The surface covered by this nanobody has two parts: an exposed loop and, beside it, a helical face that mixes hydrophobic and charged side chains. Both belong to a GIY-YIG domain-containing protein from an unclassified Ascovirus.

Target sequence, possibly a single domain of the protein: MTKRKYTNSVYTKNIWCLYMIRMPCGSIYTGITSNVDKRFKQHCDGTGAKCLRSKTPLVKVYSSPCVYDHKTVARIEYEIKHRRNKSFKEKLIIDQPADLFGYIYPSLAKEEVEKKLILIKEIEDQSNNNTVSDT

Starting nanobody sequence: QVQLVESGGGLVQAGGSLRLSCTASGYISAFQLLAWYRQAPGKERELVAAIISSGSTVYADSVKGRFTISRDNTKNTVSLQMDSLKPEDTAVYYCNAENLFSYDPAARNFWGQGTQVTVSS

Computed backbone of the complex, before any changes:
């Protein structure tokens, strides 16, 4: 009953990123994690993903910033694995986008950014008009 | 985890200038909105300036024409140039970065620890 507030215990630990590994055959493995260095070491040590075992050398060819919640990065992972071809992944690796969500979903990202800008302008206009004496 | 660090605060005479900088431990280009807020003692934190990923800017009326927000994705910085400073600008200034695409509110906004700006008459 008293556990509706989880605001302080898990937030920073749930920040995730997406990464990509190139195998010797040229194939690209896509994964998500909250700690890229630890997860990459597991793959290299053979304790990570089954499909990467014994496929040395592994090369980390992309890592997004760790700025996403798990649900967001899992949505991106699904899009890349099931709806984008190898050519798209190769271009992504070349481009090295810092804003991964905006790279994958440019139209949606543009809409969300414009909505936020409008909201901020409306809030500031009302505040400034109501608080002339503070100047 | 993202860490934001402000610098460039200090004491300045009225009419003077300061330039605040904010650097991120990750890439600032991962964020769709970067902003400077300020909080004077006993007052609520207020927006000073914001810049979105398209380059569009918003300023509080009290600072328009005197302050300029800018960002440099190559240097991984967002800056606030503050000219024609007034005693009323005295506050702690906070850097803010927002990831608009996070479902979790706690993964949406990231804040620096703040830097003090004091403008004497």

Numbering runs sequentially along each chain and follows no antibody scheme. At the start, the binder's CDR1 and CDR3 meet the target loop from Pro65 to Asp69, while all three CDRs reach the helical face between Ala109 and Lys121. Structures and outcomes alike are computed rather than measured, with each effect reflecting how a prediction model scores the interface. Each variant makes one swap in the parent, the best design so far, and is compared with it.

F101N, in CDR3, is expected to give a weaker binder and is not kept. The binder's Phe101 rests against the target's Phe101, Ala109 and Glu112, and its backbone hydrogen-bonds to Thr72. Asparagine retains only the contact with the target's Phe101, probably because a small polar amide cannot cover the patch that the ring does.

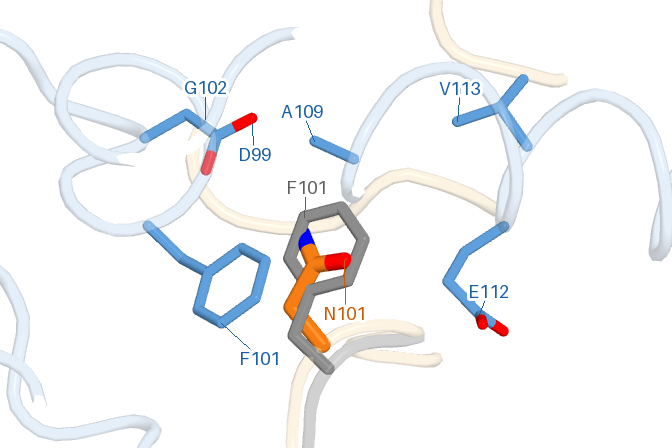
The F101N swap, with the old side chain in gray, the new one in orange and target residues including Phe101, Ala109 and Glu112 in blue. The close-ups each come from a single predicted structure, whose polar contacts are dashed; the text goes by what most predictions agree on, which may be fewer bonds.

With D104H, also in CDR3, predicted binding is improved, and this variant becomes the parent. Both residues lie against the target's Asp69 and hydrogen-bond to it through their backbone, while the binder's Tyr103 loses contacts with target Thr72 and Arg75. No new contact explains the gain. Removing a negative charge beside Asp69 may help, as may the shape of the imidazole ring.

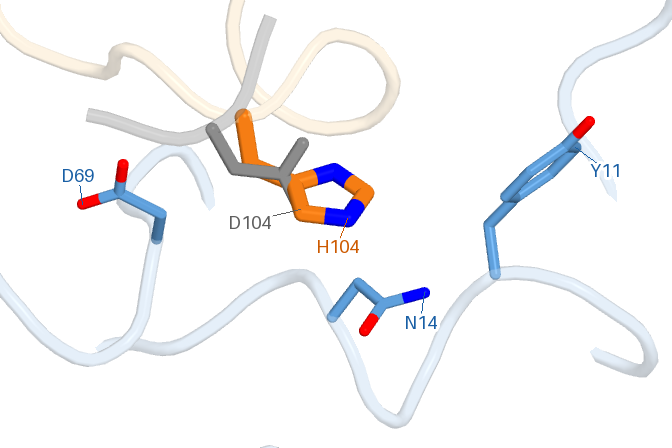
D104H with target residues Tyr11, Asn14 and Asp69.

S102H is predicted to be strongly deleterious and is dropped. In the parent, this CDR3 serine hydrogen-bonds to the target backbone at Val67 and Asp69. With histidine the binder cannot be placed reliably, so its new contacts are unknown. A ring may be too bulky for a site so close to the target's main chain.

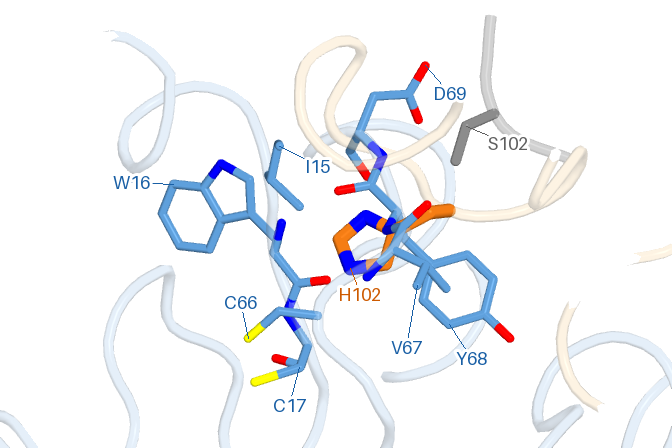
S102H laid onto the parent's pose, near target Val67, Tyr68 and Asp69.

Next door, Y103K leaves predicted binding about unchanged, so the parent stays. Tyrosine and lysine make the same backbone hydrogen bond to the target's Asp69. A contact made by the main chain plausibly tolerates quite different side chains.

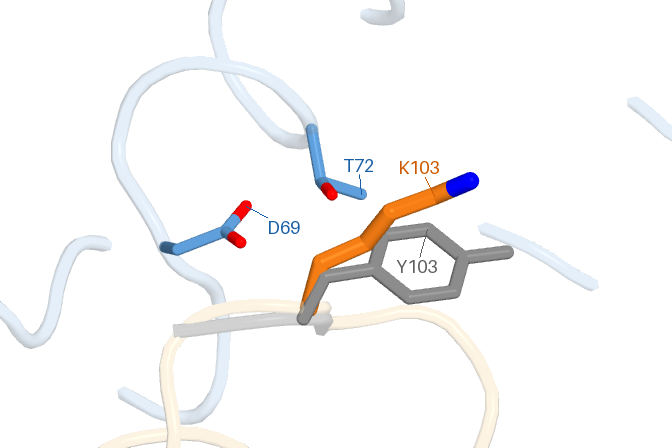
Y103K beside the target's Asp69 and Thr72.

The F110S variant, changed at the end of CDR3, is inferior by the score and is set aside. Phenylalanine leans on the target's Ile15, whereas serine finds no lasting partner, and the binder's His104 loses its backbone hydrogen bond to target Asp69. The loss of hydrophobic bulk may leave CDR3 less well supported.

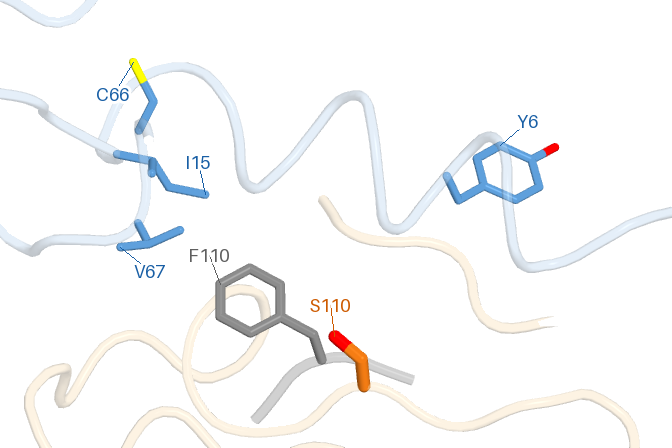
F110S with Tyr6, Ile15, Cys66 and Val67 of the target.

H104N is expected to reduce affinity sharply, and histidine is retained. The parent's packing and backbone hydrogen bond with target Asp69 both disappear, asparagine makes no consistent contact, and the binder shifts. Since asparagine is uncharged, the earlier benefit of histidine probably involves more than removing an acid.

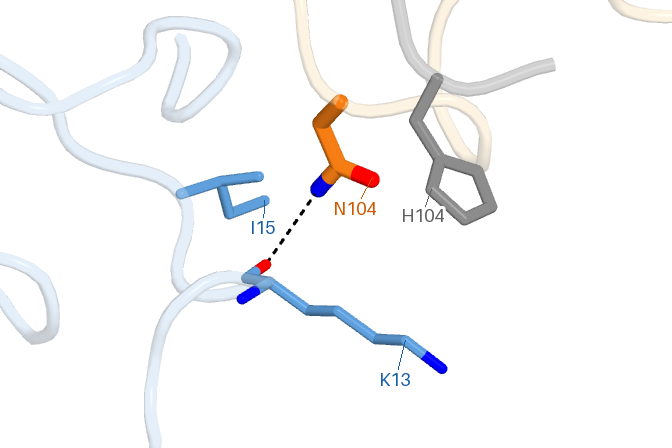
H104N, with the parent laid onto the new pose, near target Lys13 and Ile15.

Predicted binding is greatly reduced by S102Y, which is discarded. Tyrosine lies against the target's Val67, Tyr68 and Asp69 but lacks serine's hydrogen bonds to that loop. The binder moves, its Phe31 leaving target Val67 and its Val58 leaving target Ile120. The large ring appears to be accommodated at the expense of contacts elsewhere.

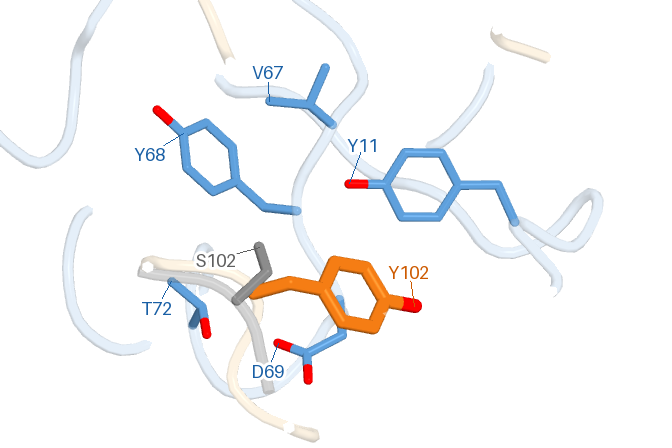
S102Y among target residues Val67, Tyr68, Asp69 and Thr72.

The F101L variant is expected to be a much weaker binder and is not carried forward. It yields no dependable model of the complex to compare with the parent, where the ring meets target Phe101, Ala109 and Glu112. Hydrophobicity alone seems insufficient here, and the size or flatness of the ring may matter.

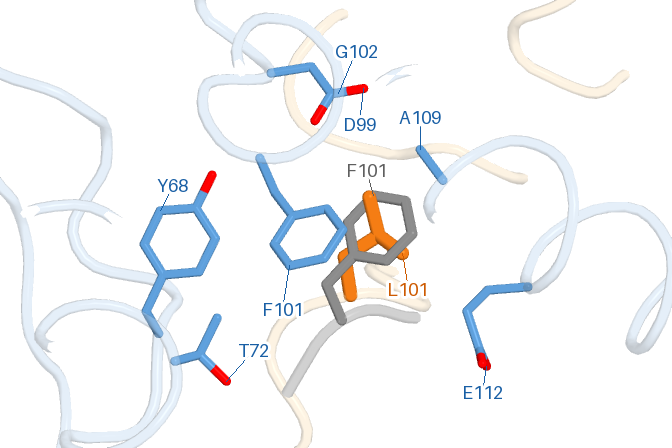
F101L with target residues including Thr72, Phe101, Ala109 and Glu112.

S102D is far inferior by the score, so serine stays. Aspartate touches the target's Tyr68 and Asp69 and keeps a hydrogen bond to the Asp69 backbone, but loses the one to Val67. It also brings its negative charge close to that of Asp69, a likely source of repulsion. New hydrogen bonds from the binder's Tyr103 and Ala107 do not compensate.

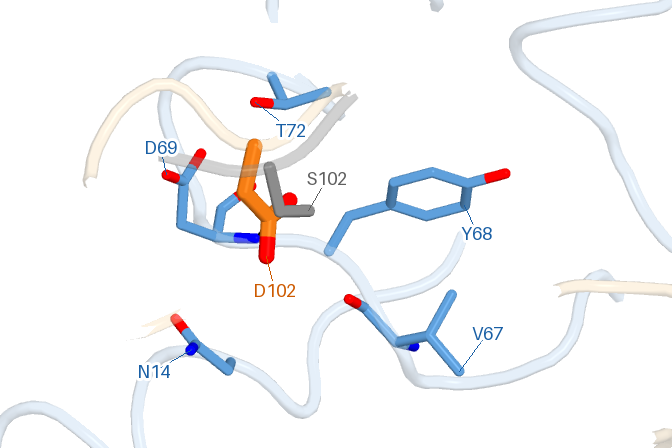
S102D alongside the target's Val67, Tyr68 and Asp69.

F110L is predicted to be roughly neutral, and the parent is unchanged. Like serine, leucine gives up steady contact with target Ile15, and the binder's His104 again loses its backbone bond to Asp69, so those losses alone cannot explain the serine result. Here His104 picks up contacts with target Ile15 and the Lys13 backbone. These, or leucine's hydrophobic bulk, may make up the difference.

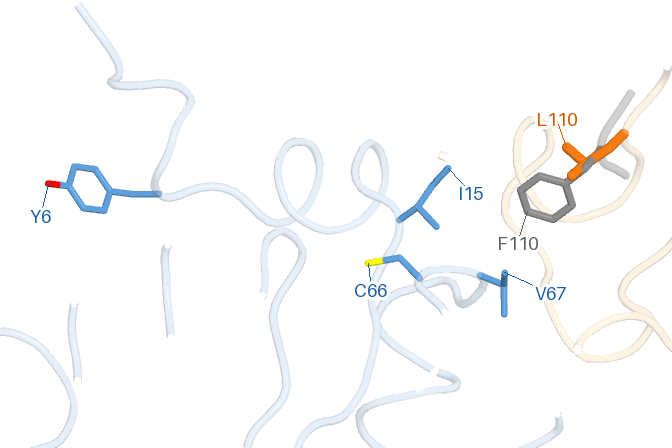
F110L near target Tyr6, Ile15, Cys66 and Val67.

S102G is expected to reduce affinity and is not adopted. Glycine has no hydroxyl to offer, although its backbone hydrogen-bonds to target Asp69 and Thr72. The binder resettles, with its Ala30 and Phe31 losing target Pro65 and Val67. Because glycine cannot crowd the site, the result suggests that serine contributes through its hydroxyl or by limiting loop flexibility.

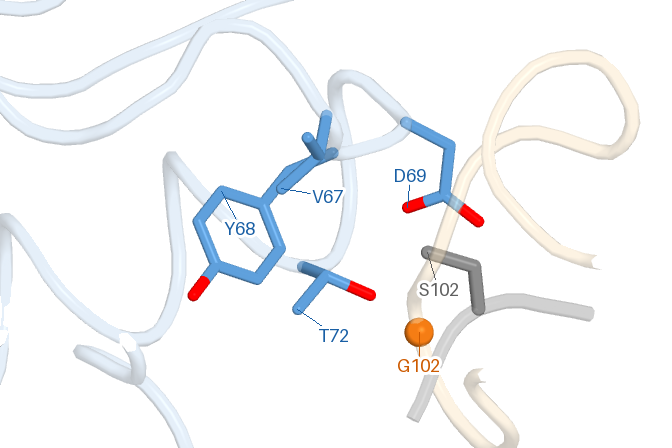
S102G with the target's Val67, Tyr68, Asp69 and Thr72.

In CDR2, S56A leaves predicted binding essentially unchanged and is not taken up. Serine sits against the target's Leu117 on the helical face, while alanine only grazes it. Neither that contact nor the hydroxyl seems to contribute much.

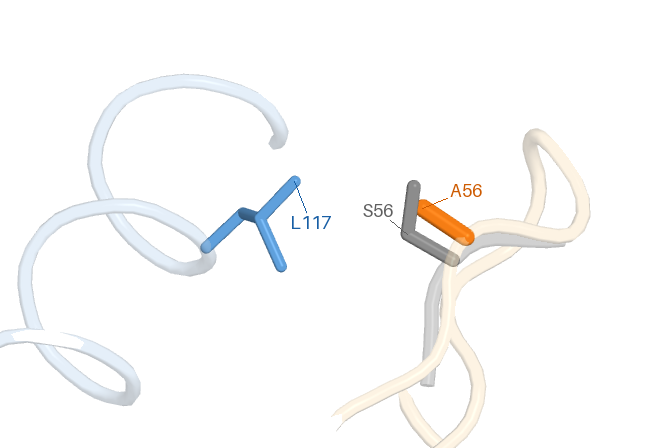
S56A next to Leu117 of the target.

The S102M variant is expected to be a far weaker binder, and the parent stands. Methionine contacts target Val67 but replaces neither of serine's hydrogen bonds. The binder is displaced, bringing its framework Glu46 near the like-charged target Glu124. As with tyrosine, a larger side chain seems incompatible with the parent's close approach to the loop.

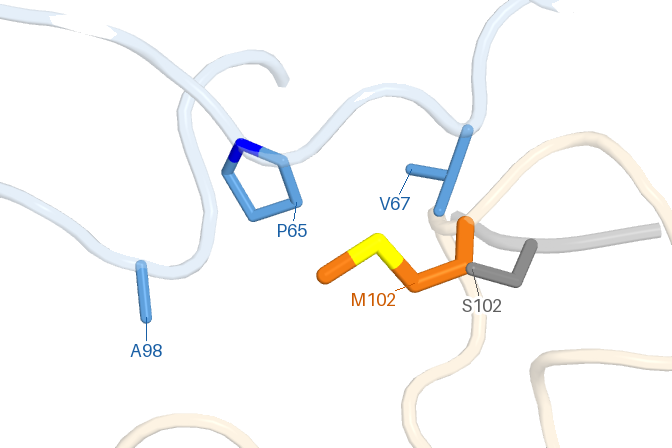
S102M, with the parent laid onto the new pose, and target Pro65, Val67 and Ala98.

A30F, in CDR1, is expected to enhance affinity and joins D104H in the new parent. Alanine reaches only the target's Pro65, whereas phenylalanine spans Pro65 and Val67, a nonpolar pair suited to an aromatic ring. The binder shifts, gaining contacts from framework Leu47 to target Ile120 and Glu124, while its Phe31 and Asn99 let go of Val67. The benefit may come from the ring, the new seating or both.

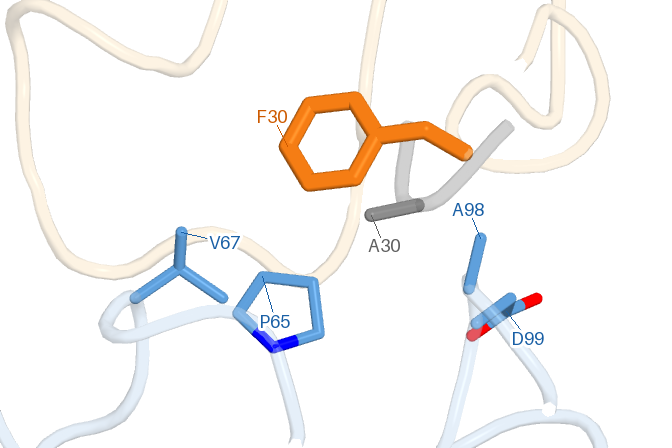
A30F with target residues Pro65, Val67, Ala98 and Asp99.

Against this parent, the CDR1 swap L33V is predicted to be deleterious and is left out. Leucine bridges the target's Lys116 and Ile120, but the shorter valine reaches only Lys116. The binder also loses the Leu47 contacts and a salt bridge from its Asp61 to target Lys121. Leucine's reach probably helps seat it along the helix.

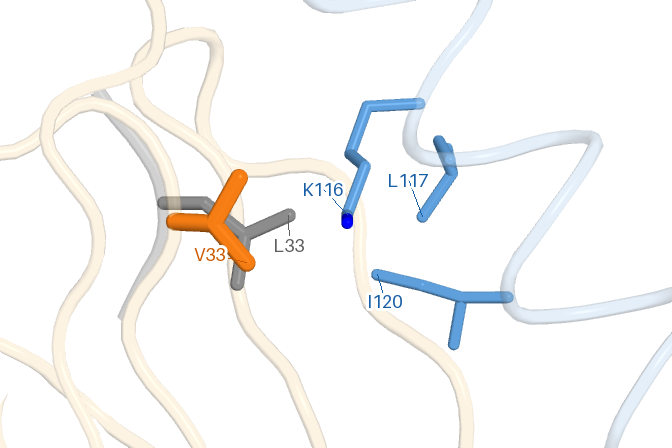
L33V beside target Lys116, Leu117 and Ile120.

When F101L is made in the parent carrying Phe30, predicted binding is again greatly reduced, and phenylalanine stays. The ring here contacts target Val113 as well as Phe101, Ala109 and Glu112, while the leucine variant has no trustworthy placement. The preference for phenylalanine thus holds in both parents.

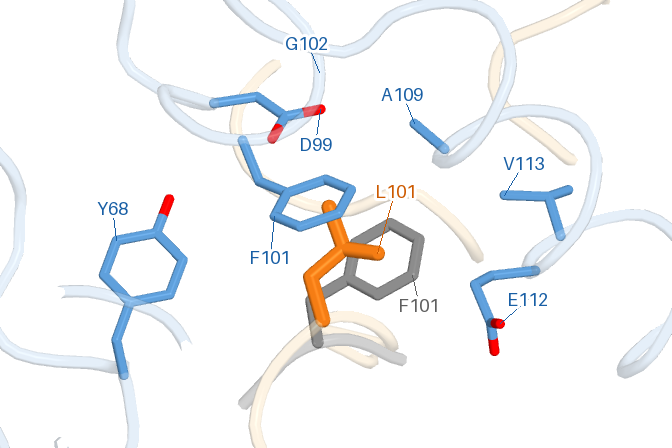
F101L with target residues including Phe101, Ala109, Glu112 and Val113.

The best design overall combines A30F and D104H. It is far superior to the starting nanobody by the score, and its interface is predicted with confidence.

Final nanobody sequence: QVQLVESGGGLVQAGGSLRLSCTASGYISFFQLLAWYRQAPGKERELVAAIISSGSTVYADSVKGRFTISRDNTKNTVSLQMDSLKPEDTAVYYCNAENLFSYHPAARNFWGQGTQVTVSS

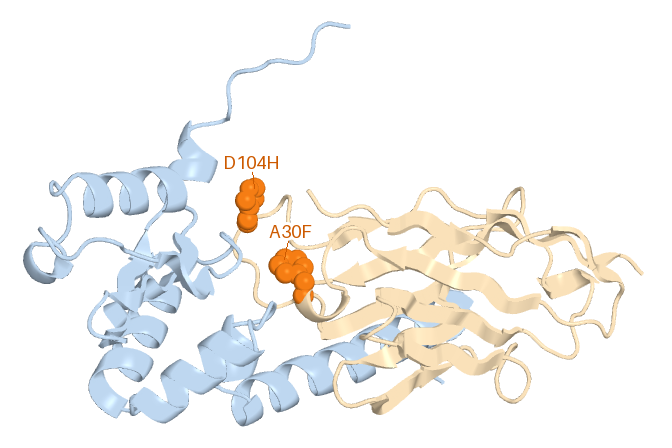
The whole final complex, with the target in pale blue, the binder in pale orange and the side chains changed by A30F and D104H as orange spheres.

On this target, the predictions favor a binder that holds the loop and the helical face together. At the loop they favor phenylalanine at binder position 30, covering target Pro65 and Val67, and histidine over aspartate or asparagine at 104. In the final model, His104 rests on target Ile15, and both it and Tyr103 form main-chain hydrogen bonds with Val67. Serine at 102 is preferred to every replacement tried, which suggests a need for a small hydrogen-bonding side chain, although its earlier bonds are not among the final contacts.

Toward the helices, the predictions favor an aromatic ring at binder position 101, against target Phe101, Ala109, Glu112 and Val113, and a side chain with leucine's reach at 33, spanning Lys116 and Ile120. The binder's Leu47, Ile52, Val58 and Leu100 add nonpolar packing, and its Glu98 and Asp61 pair with target Lys116 and Lys121, though no swap tests these. Binder positions 56 and 103 tolerate the swaps tried, and 110 accepts leucine. The changes predicted to be worth avoiding are bulk, negative charge or glycine at 102, loss of the ring at 101 or 104, a shorter side chain at 33, and a small polar residue at 110.